Student: What chemical problem does this site on the Lactococcus bacteriocin immunity protein pose?

Tutor: Its mostly helical surface mixes greasy side chains with charged and polar ones, so a binder must cover the former without stranding the latter. The structures and binding outcomes we discuss are all computed, not measured.

Student: Here is the target: MEKFAISNDQEFLEILYNYALNLNIKDRERKIVQLGRKELENKVYSLSVANRMVASFQREAISSRLSKDTSVLYNSLKDYISKNIPLGTPRVAGINAAYDL

And the starting nanobody, our first reference: QVQLQESGGGLVQPGGSLRLSCAASGSTSSISTMGWYRQAPGKQRELVAAINRAGDTIYADSVKGRFTISRDNAKNTVYLQMNSLKPEDTAVYYCTAQIGSRFLAYWGQGTQVTVSS

Backbone model:
Amino acid sequence: MEKFAISNDQEFLEILYNYALNLNIKDRERKIVQLGRKELENKVYSLSVANRMVASFQREAISSRLSKDTSVLYNSLKDYISKNIPLGTPRVAGINAAYDL
Amino acid sequence: QVQLQESGGGLVQPGGSLRLSCAASGSTSSISTMGWYRQAPGKQRELVAAINRAGDTIYADSVKGRFTISRDNAKNTVYLQMNSLKPEDTAVYYCTAQIGSRFLAYWGQGTQVTVSS
């Protein structure tokens, strides 16, 4: 599965600025990207933002395929969560966490 | 490395027009999408418009019908024609250029647009 590494919060924010410009993603996917960017700018904990974005993309995928470029971001966010979640953190994820679009 | 230089900002009355330009220089062959963000005092930076090499565009809802983005690929320059300007358009406007990677972008220094009577 195609993915890229996200190394820190500043890089995460820059990725979202760039994805919002991507003309190959769907409008609802762009809205999810922009909501995540807004939360990062408000200093929301970055793993919480990543989790909400993943949940939001999962909900979109129920009704239609994610665009190819959004699938790459989705896989990269899942990888970011799995590599950075602190030991002993409760596993809380699901469609209920998703953004209200 | 890519350098972006914005120009065309200034003071204008409500209902007026401005045209922003952003010229890219340096290693420009890998630039895919160019666009504009803006940031008003005390507010978050927001996407305004973007254009790819093929000429496909996106716009923020707040500027649709008033702003037009265009691109001269030979000059590596993007333009933002801003018509029917409102006080809420007051912001620093930043040019950005996306380089092949999904997280690698370059930013200009910003140009001030002030809409005030």
């Amino acid at each position: 599965m195609e993915k890229f590494a996200i190394s820190n919060d500043q890089e995460f924010l820059e990725i979202l600025y760039n994805y919002a410009l991507n003309l190959n993603i769907k409008d609802r996917e762009r809205k999810i990207v922009q909501l995540g960017r807004k939360e990062l700018e408000n200093k929301v904990y970055s793993l919480s933002v990543a989790n909400r974005m993943v949940a939001s993309f999962q909900r979109e995928a129920i009704s239609s395929r994610l665009s190819k470029d959004t699938s790459v971001l989705y896989n990269s966010l899942k990888d970011y969560i799995s590599k950075n979640i602190p030991l002993g953190t409760p596993r809380v994820a699901g469609i209920n966490a998703a953004y209200d679009l | 490395q890519v350098q972006l230089q914005e120009s065309g900002g200034g003071l204008v009355q409500p209902g007026g027009s401005l045209r922003l330009s952003c010229a890219a220089s340096g290693s420009t062959s890998s630039i895919s999408t160019m666009g504009w963000y803006r940031q008003a005092p005390g507010k978050q930076r927001e996407l305004v418009a973007a254009i790819n090499r093929a000429g496909d565009t996106i716009y923020a809802d707040s500027v649709k019908g008033r702003f037009t983005i265009s691109r001269d690929n030979a000059k590596n320059t993007v333009y933002l024609q801003m018509n029917s300007l409102k006080p809420e358009d007051t912001a620093v406007y930043y040019c950005t250029a996306q380089i092949g990677s999904r997280f690698l972008a370059y930013w200009g220094q910003g140009t001030q647009v002030t809409v005030s009577s």

Numbering is sequential along each chain. What happens with serine in place of the binder's Thr57 and tryptophan in place of Ile58, both in CDR2?

Tutor: The modelled interaction gets stronger. Position 57 only grazes target Leu23 either way. Ile58 lay against target Leu23 and Arg30; tryptophan keeps Arg30, whose side chain may suit a flat ring, while binder Asn52 takes up Leu23. Neither substitution earns separate credit, and both enter the reference.

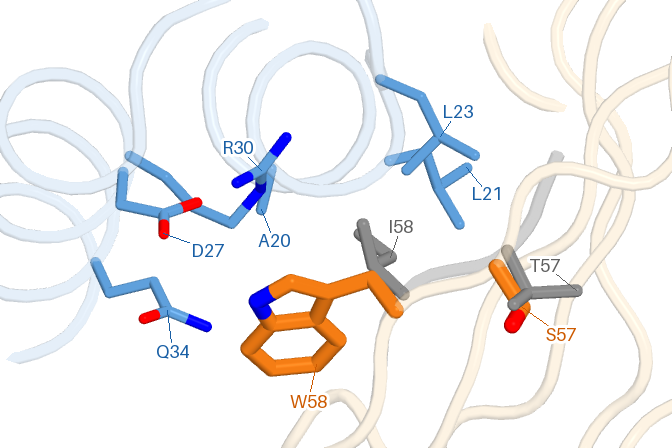
Trp58 and Ser57 near target Leu23 and Arg30, with old side chains gray, new ones orange and target residues blue. The close-ups each come from a single predicted structure, whose polar contacts are dashed; the text follows the consensus of the predictions, so the two can differ.

Student: Leucine in place of Thr33 in CDR1, and asparagine in place of Phe103 in CDR3?

Tutor: Predicted binding weakens, so the reference stands. Position 33 still meets target Leu21, but 103 exchanges target Phe4 for Ile15. A polar amide may suit those greasy neighbours poorly, though Leu33 could also contribute.

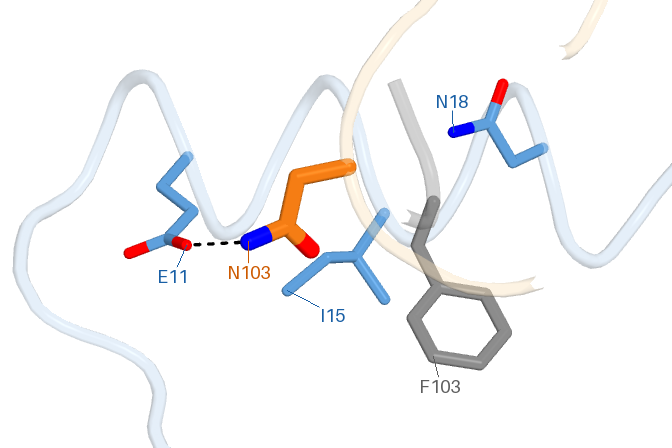
Asparagine in place of Phe103 near target Glu11, Ile15 and Asn18, with the old binder laid onto the new pose.

Student: Tryptophan in place of Ile51, with aspartate in place of Leu104?

Tutor: This also weakens the modelled interaction. Position 51 remains peripheral, while 104 loses its backbone hydrogen bond to target Asn18. Aspartate might be repelled by nearby target Glu14, but its effect isn't isolated.

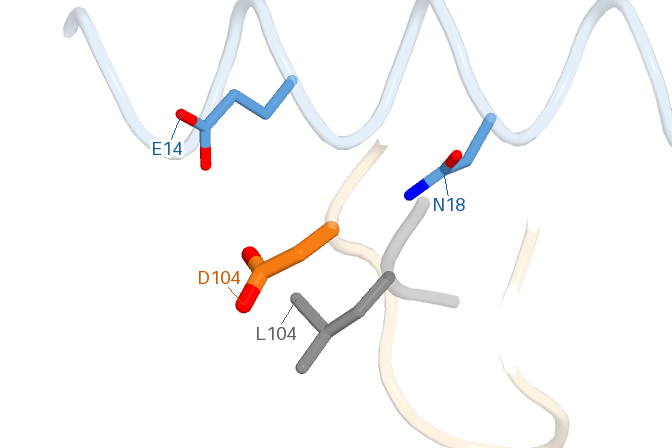
Aspartate in place of Leu104, with target Glu14 and Asn18.

Student: Arginine in place of Gly35, in CDR1?

Tutor: The predicted interaction gets much weaker, and no reliable arrangement emerges. Glycine sits at the edge of target Leu21, probably leaving too little room for a long, charged side chain.

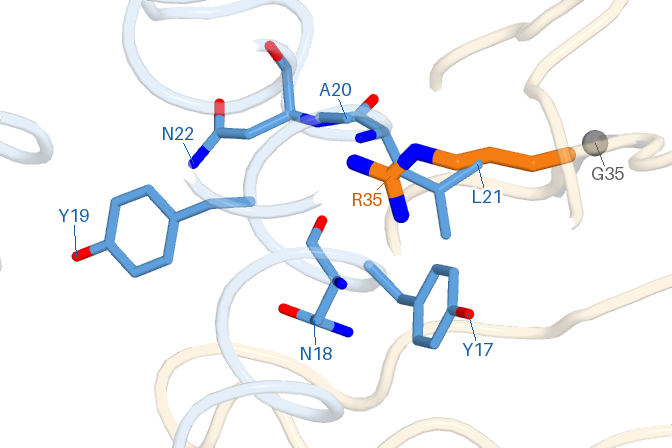
Arginine in place of Gly35 near target Leu21, with the variant laid onto the earlier pose.

Student: Valine in place of Leu104?

Tutor: Modelled binding is essentially unchanged, and we keep leucine. Valine also gives up the backbone hydrogen bond to target Asn18, so that loss alone probably doesn't explain the aspartate candidate.

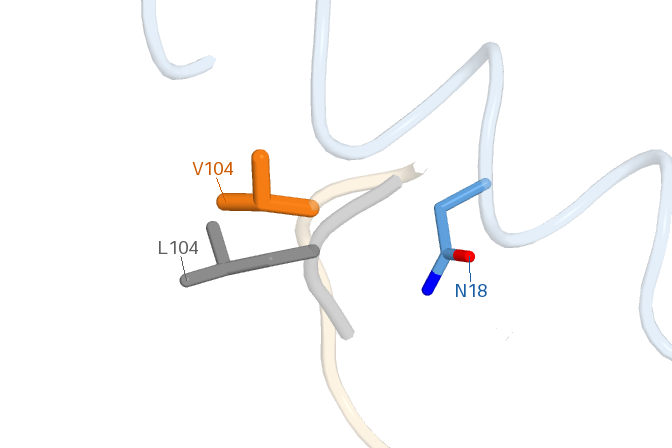
Valine in place of Leu104 beside target Asn18.

Student: Isoleucine in place of Phe103?

Tutor: The modelled interaction strengthens, making this the reference. Isoleucine retains target Phe4, adds Ile15 and forms a backbone hydrogen bond to Asn18, while binder Leu104 settles against target Glu14. A compact, branched hydrocarbon seems to fit this greasy patch better than a ring.

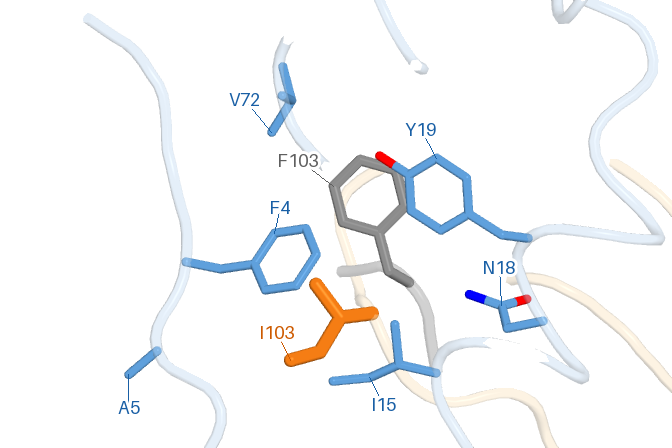
Isoleucine in place of Phe103 among target Phe4, Ile15 and Asn18.

Student: Leucine in place of Gly35, plus histidine in place of Trp58?

Tutor: Predicted binding falls sharply. The nanobody docks differently: Leu35 meets target Asn18, and His58 leaves target Arg30 to skim Tyr17, Arg37 and Glu41. Crowding at 35 is plausible, though losing the larger ring may matter too.

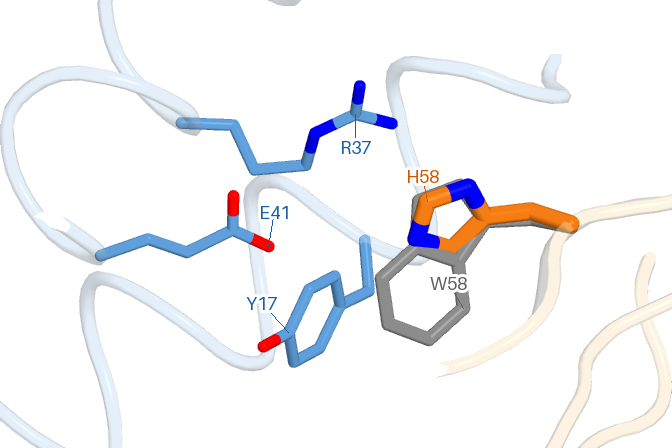
Histidine in place of Trp58 with target Tyr17, Arg37 and Glu41, the old binder laid onto the new pose.

Student: Tyrosine in place of Ile103 and lysine in place of Leu104?

Tutor: The predicted strength holds about level, so the reference stays. Tyrosine keeps target Phe4 but loses Ile15 and the Asn18 hydrogen bond; lysine leaves target Glu14. These losses don't explain the unchanged result.

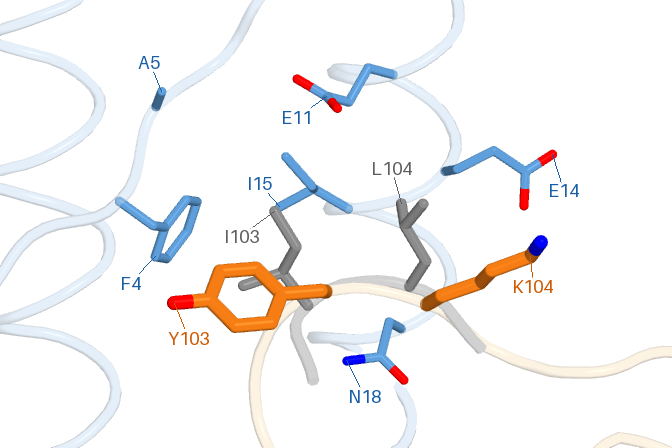
Tyr103 and Lys104 near target Phe4, Glu14, Ile15 and Asn18.

Student: Arginine in place of Ala50, with threonine in place of Asp56?

Tutor: The modelled interaction becomes far weaker, with no dependable docking. Alanine bordered target Leu21 and Leu23, and aspartate only brushed Leu23. A bulky charge beside those leucines is the likelier culprit, though unproven.

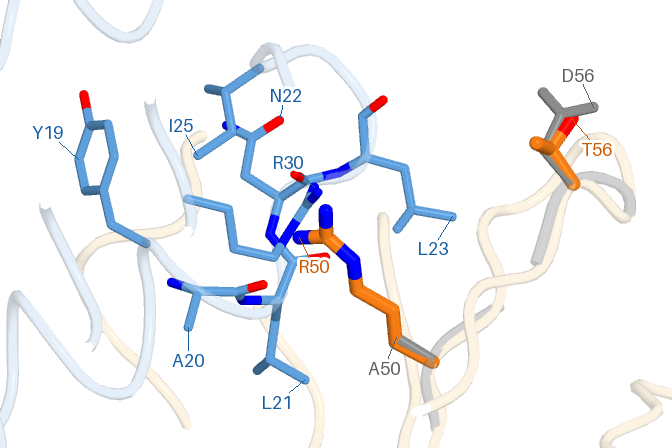
Arg50 and Thr56 near target Leu21 and Leu23, with the variant laid onto the earlier pose.

Student: Aspartate in place of Gly35 and isoleucine in place of Asn52?

Tutor: Predicted binding drops steeply, and the placement is uncertain. Asn52 had rested on target Leu23. Aspartate may bury a charge beside target Leu21, but the two effects can't be separated.

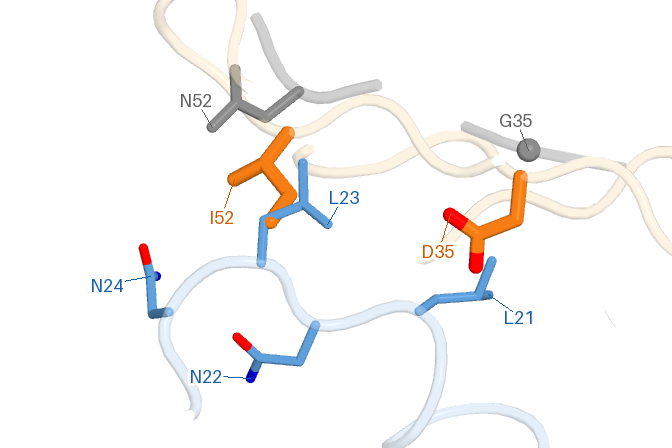
Ile52 and Asp35 near target Leu21 and Leu23, with the variant laid onto the earlier pose.

Student: Proline in place of Ile51, and asparagine in place of Asp56?

Tutor: The modelled interaction is much weaker. Both original residues merely skirted target Leu23; proline still does, while asparagine drifts off. Binder Asn52 loses Leu23 and Leu47 loses target Leu21, perhaps because proline distorts the strand leading into the loop.

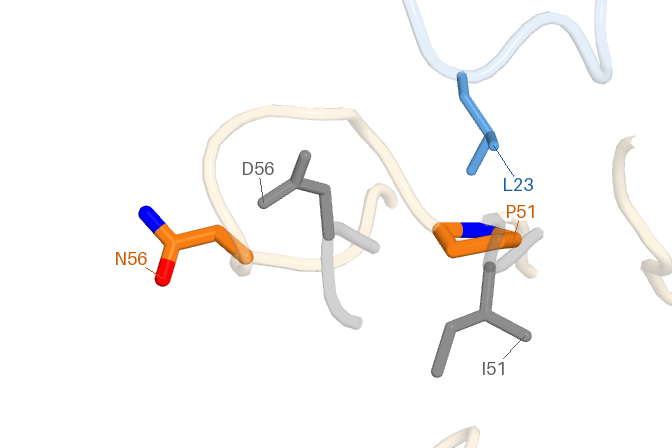
Pro51 and Asn56 with target Leu23, the old binder laid onto the new pose.

Student: Phenylalanine in place of both Gly100 and Leu104?

Tutor: The modelled interaction grows stronger, and both join the reference. Position 100 has no persistent target contact before or after. Phe104 spreads from target Glu14 onto Glu11 and Ile15, plausibly covering their hydrocarbon portions. Binder Gln98 gains target Asn22, although binder Trp107 loses its hydrogen bond to Glu14. Phe100 could still contribute by shaping the loop.

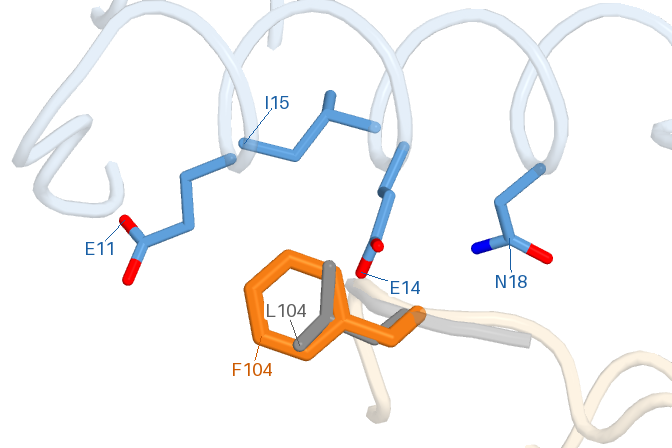
Phenylalanine in place of Leu104 beside target Glu11, Glu14 and Ile15.

Student: Isoleucine in place of Trp58, with arginine in place of Ala105?

Tutor: Predicted binding weakens greatly. Isoleucine keeps target Arg30 and regains Leu23. Arginine adds target Tyr17 and a hydrogen bond to Asn18, which alanine simply touched. Yet binder Gln44 loses target Arg37 and Glu41, so these local gains may come at the framework's expense.

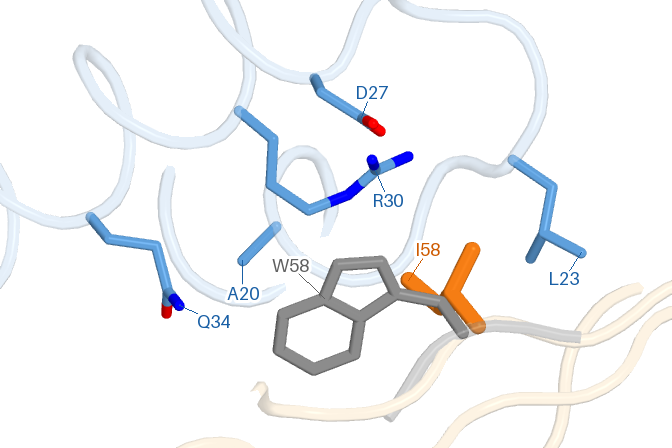
Isoleucine in place of Trp58 near target Leu23 and Arg30.

Student: Proline in place of Gly35 and glycine in place of Gln98?

Tutor: The modelled interaction gets far weaker, with no trustworthy arrangement. Gln98 had hydrogen-bonded to the side chain and backbone of target Asn18 and leaned on Asn22. Glycine cannot replace that amide, and proline may strain the backbone near target Leu21.

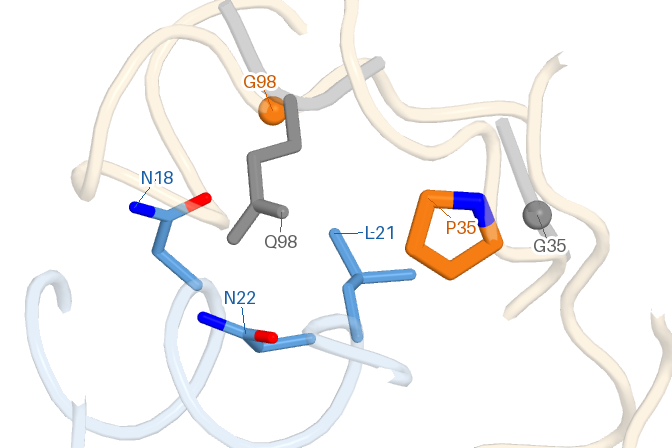
Gly98 and Pro35 near target Asn18, Leu21 and Asn22, with the variant laid onto the earlier pose.

Student: And glycine in place of Gln98 alone?

Tutor: That suffices for a large fall in predicted binding. Position 98 loses its hold on the target, and binder Ile103 leaves target Phe4, suggesting that glutamine anchors the loop.

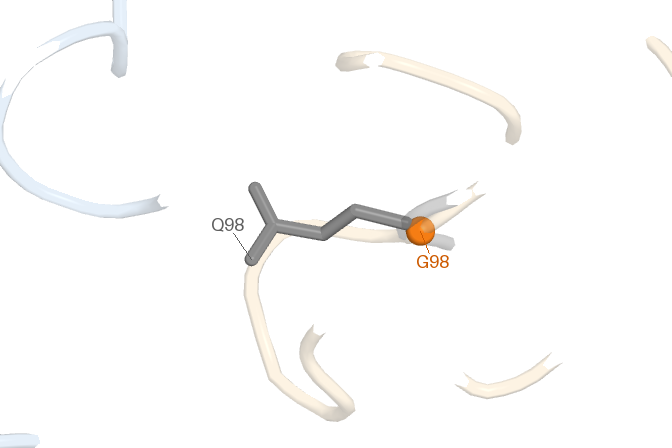
Glycine in place of Gln98, the old binder laid onto the new pose, with no target residue close enough to draw.

Student: Tryptophan in place of Gln98?

Tutor: The modelled interaction is again much weaker. The ring touches target Asn18 and Asn22 but lacks glutamine's hydrogen bonds, and binder Arg102 loses its backbone bond to Asn18. Filling the space apparently cannot replace polar pairing.

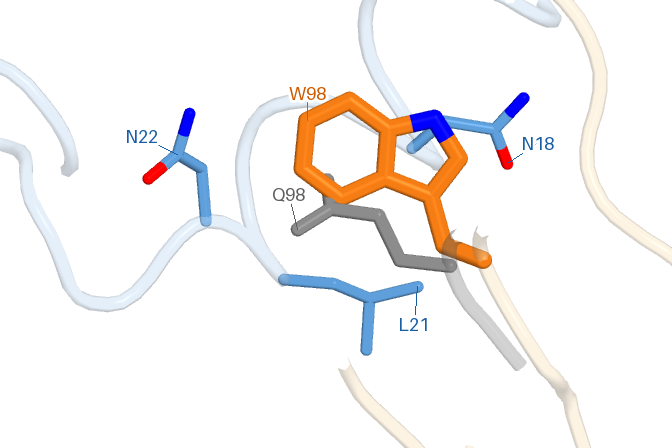
Tryptophan in place of Gln98 beside target Asn18, Leu21 and Asn22.

Student: Lysine in place of Ala50, with glutamate in place of Ile51?

Tutor: Predicted binding declines sharply, leaving no credible docking. Alanine lay near target Leu21 and Leu23, isoleucine near Leu23. Charges may disturb this greasy area or the nanobody's own fold; either substitution could be responsible.

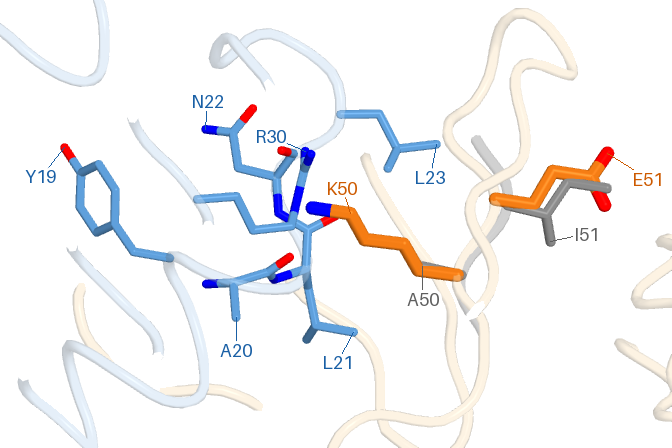
Lys50 and Glu51 near target Leu21 and Leu23, with the variant laid onto the earlier pose.

Student: Which design comes out best?

Tutor: The reference carrying Ser57, Trp58, Phe100, Ile103 and Phe104, with a confidently modelled interface and much stronger predicted binding than the start: QVQLQESGGGLVQPGGSLRLSCAASGSTSSISTMGWYRQAPGKQRELVAAINRAGDSWYADSVKGRFTISRDNAKNTVYLQMNSLKPEDTAVYYCTAQIFSRIFAYWGQGTQVTVSS

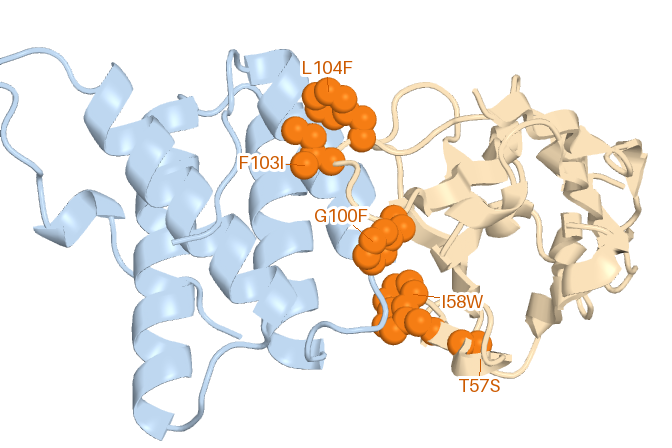
The final complex, target pale blue and binder pale orange, with side chains that differ from the start as orange spheres.

Student: What does this target want from a binder?

Tutor: The predictions favor glutamine at 98, pairing its amide with target Asn18, and a branched hydrophobe at 103 against target Phe4 and Ile15. They also favor rings at 104, over target Glu11, Glu14 and Ile15, and at 58, against target Arg30, though each arrived with another substitution.

The framework, never varied here, supplies much of the remaining interface. Binder Tyr37, Leu47 and Trp107 together cover target Tyr17, Ala20 and Leu21, while binder Gln44 and the Arg45 backbone form hydrogen bonds along the target stretch from Arg37 to Asn42.

The predictions argue for keeping Gly35 and Gln98 and, less certainly because those substitutions came in pairs, for keeping Ile51 and avoiding long, charged side chains at 50 and 105.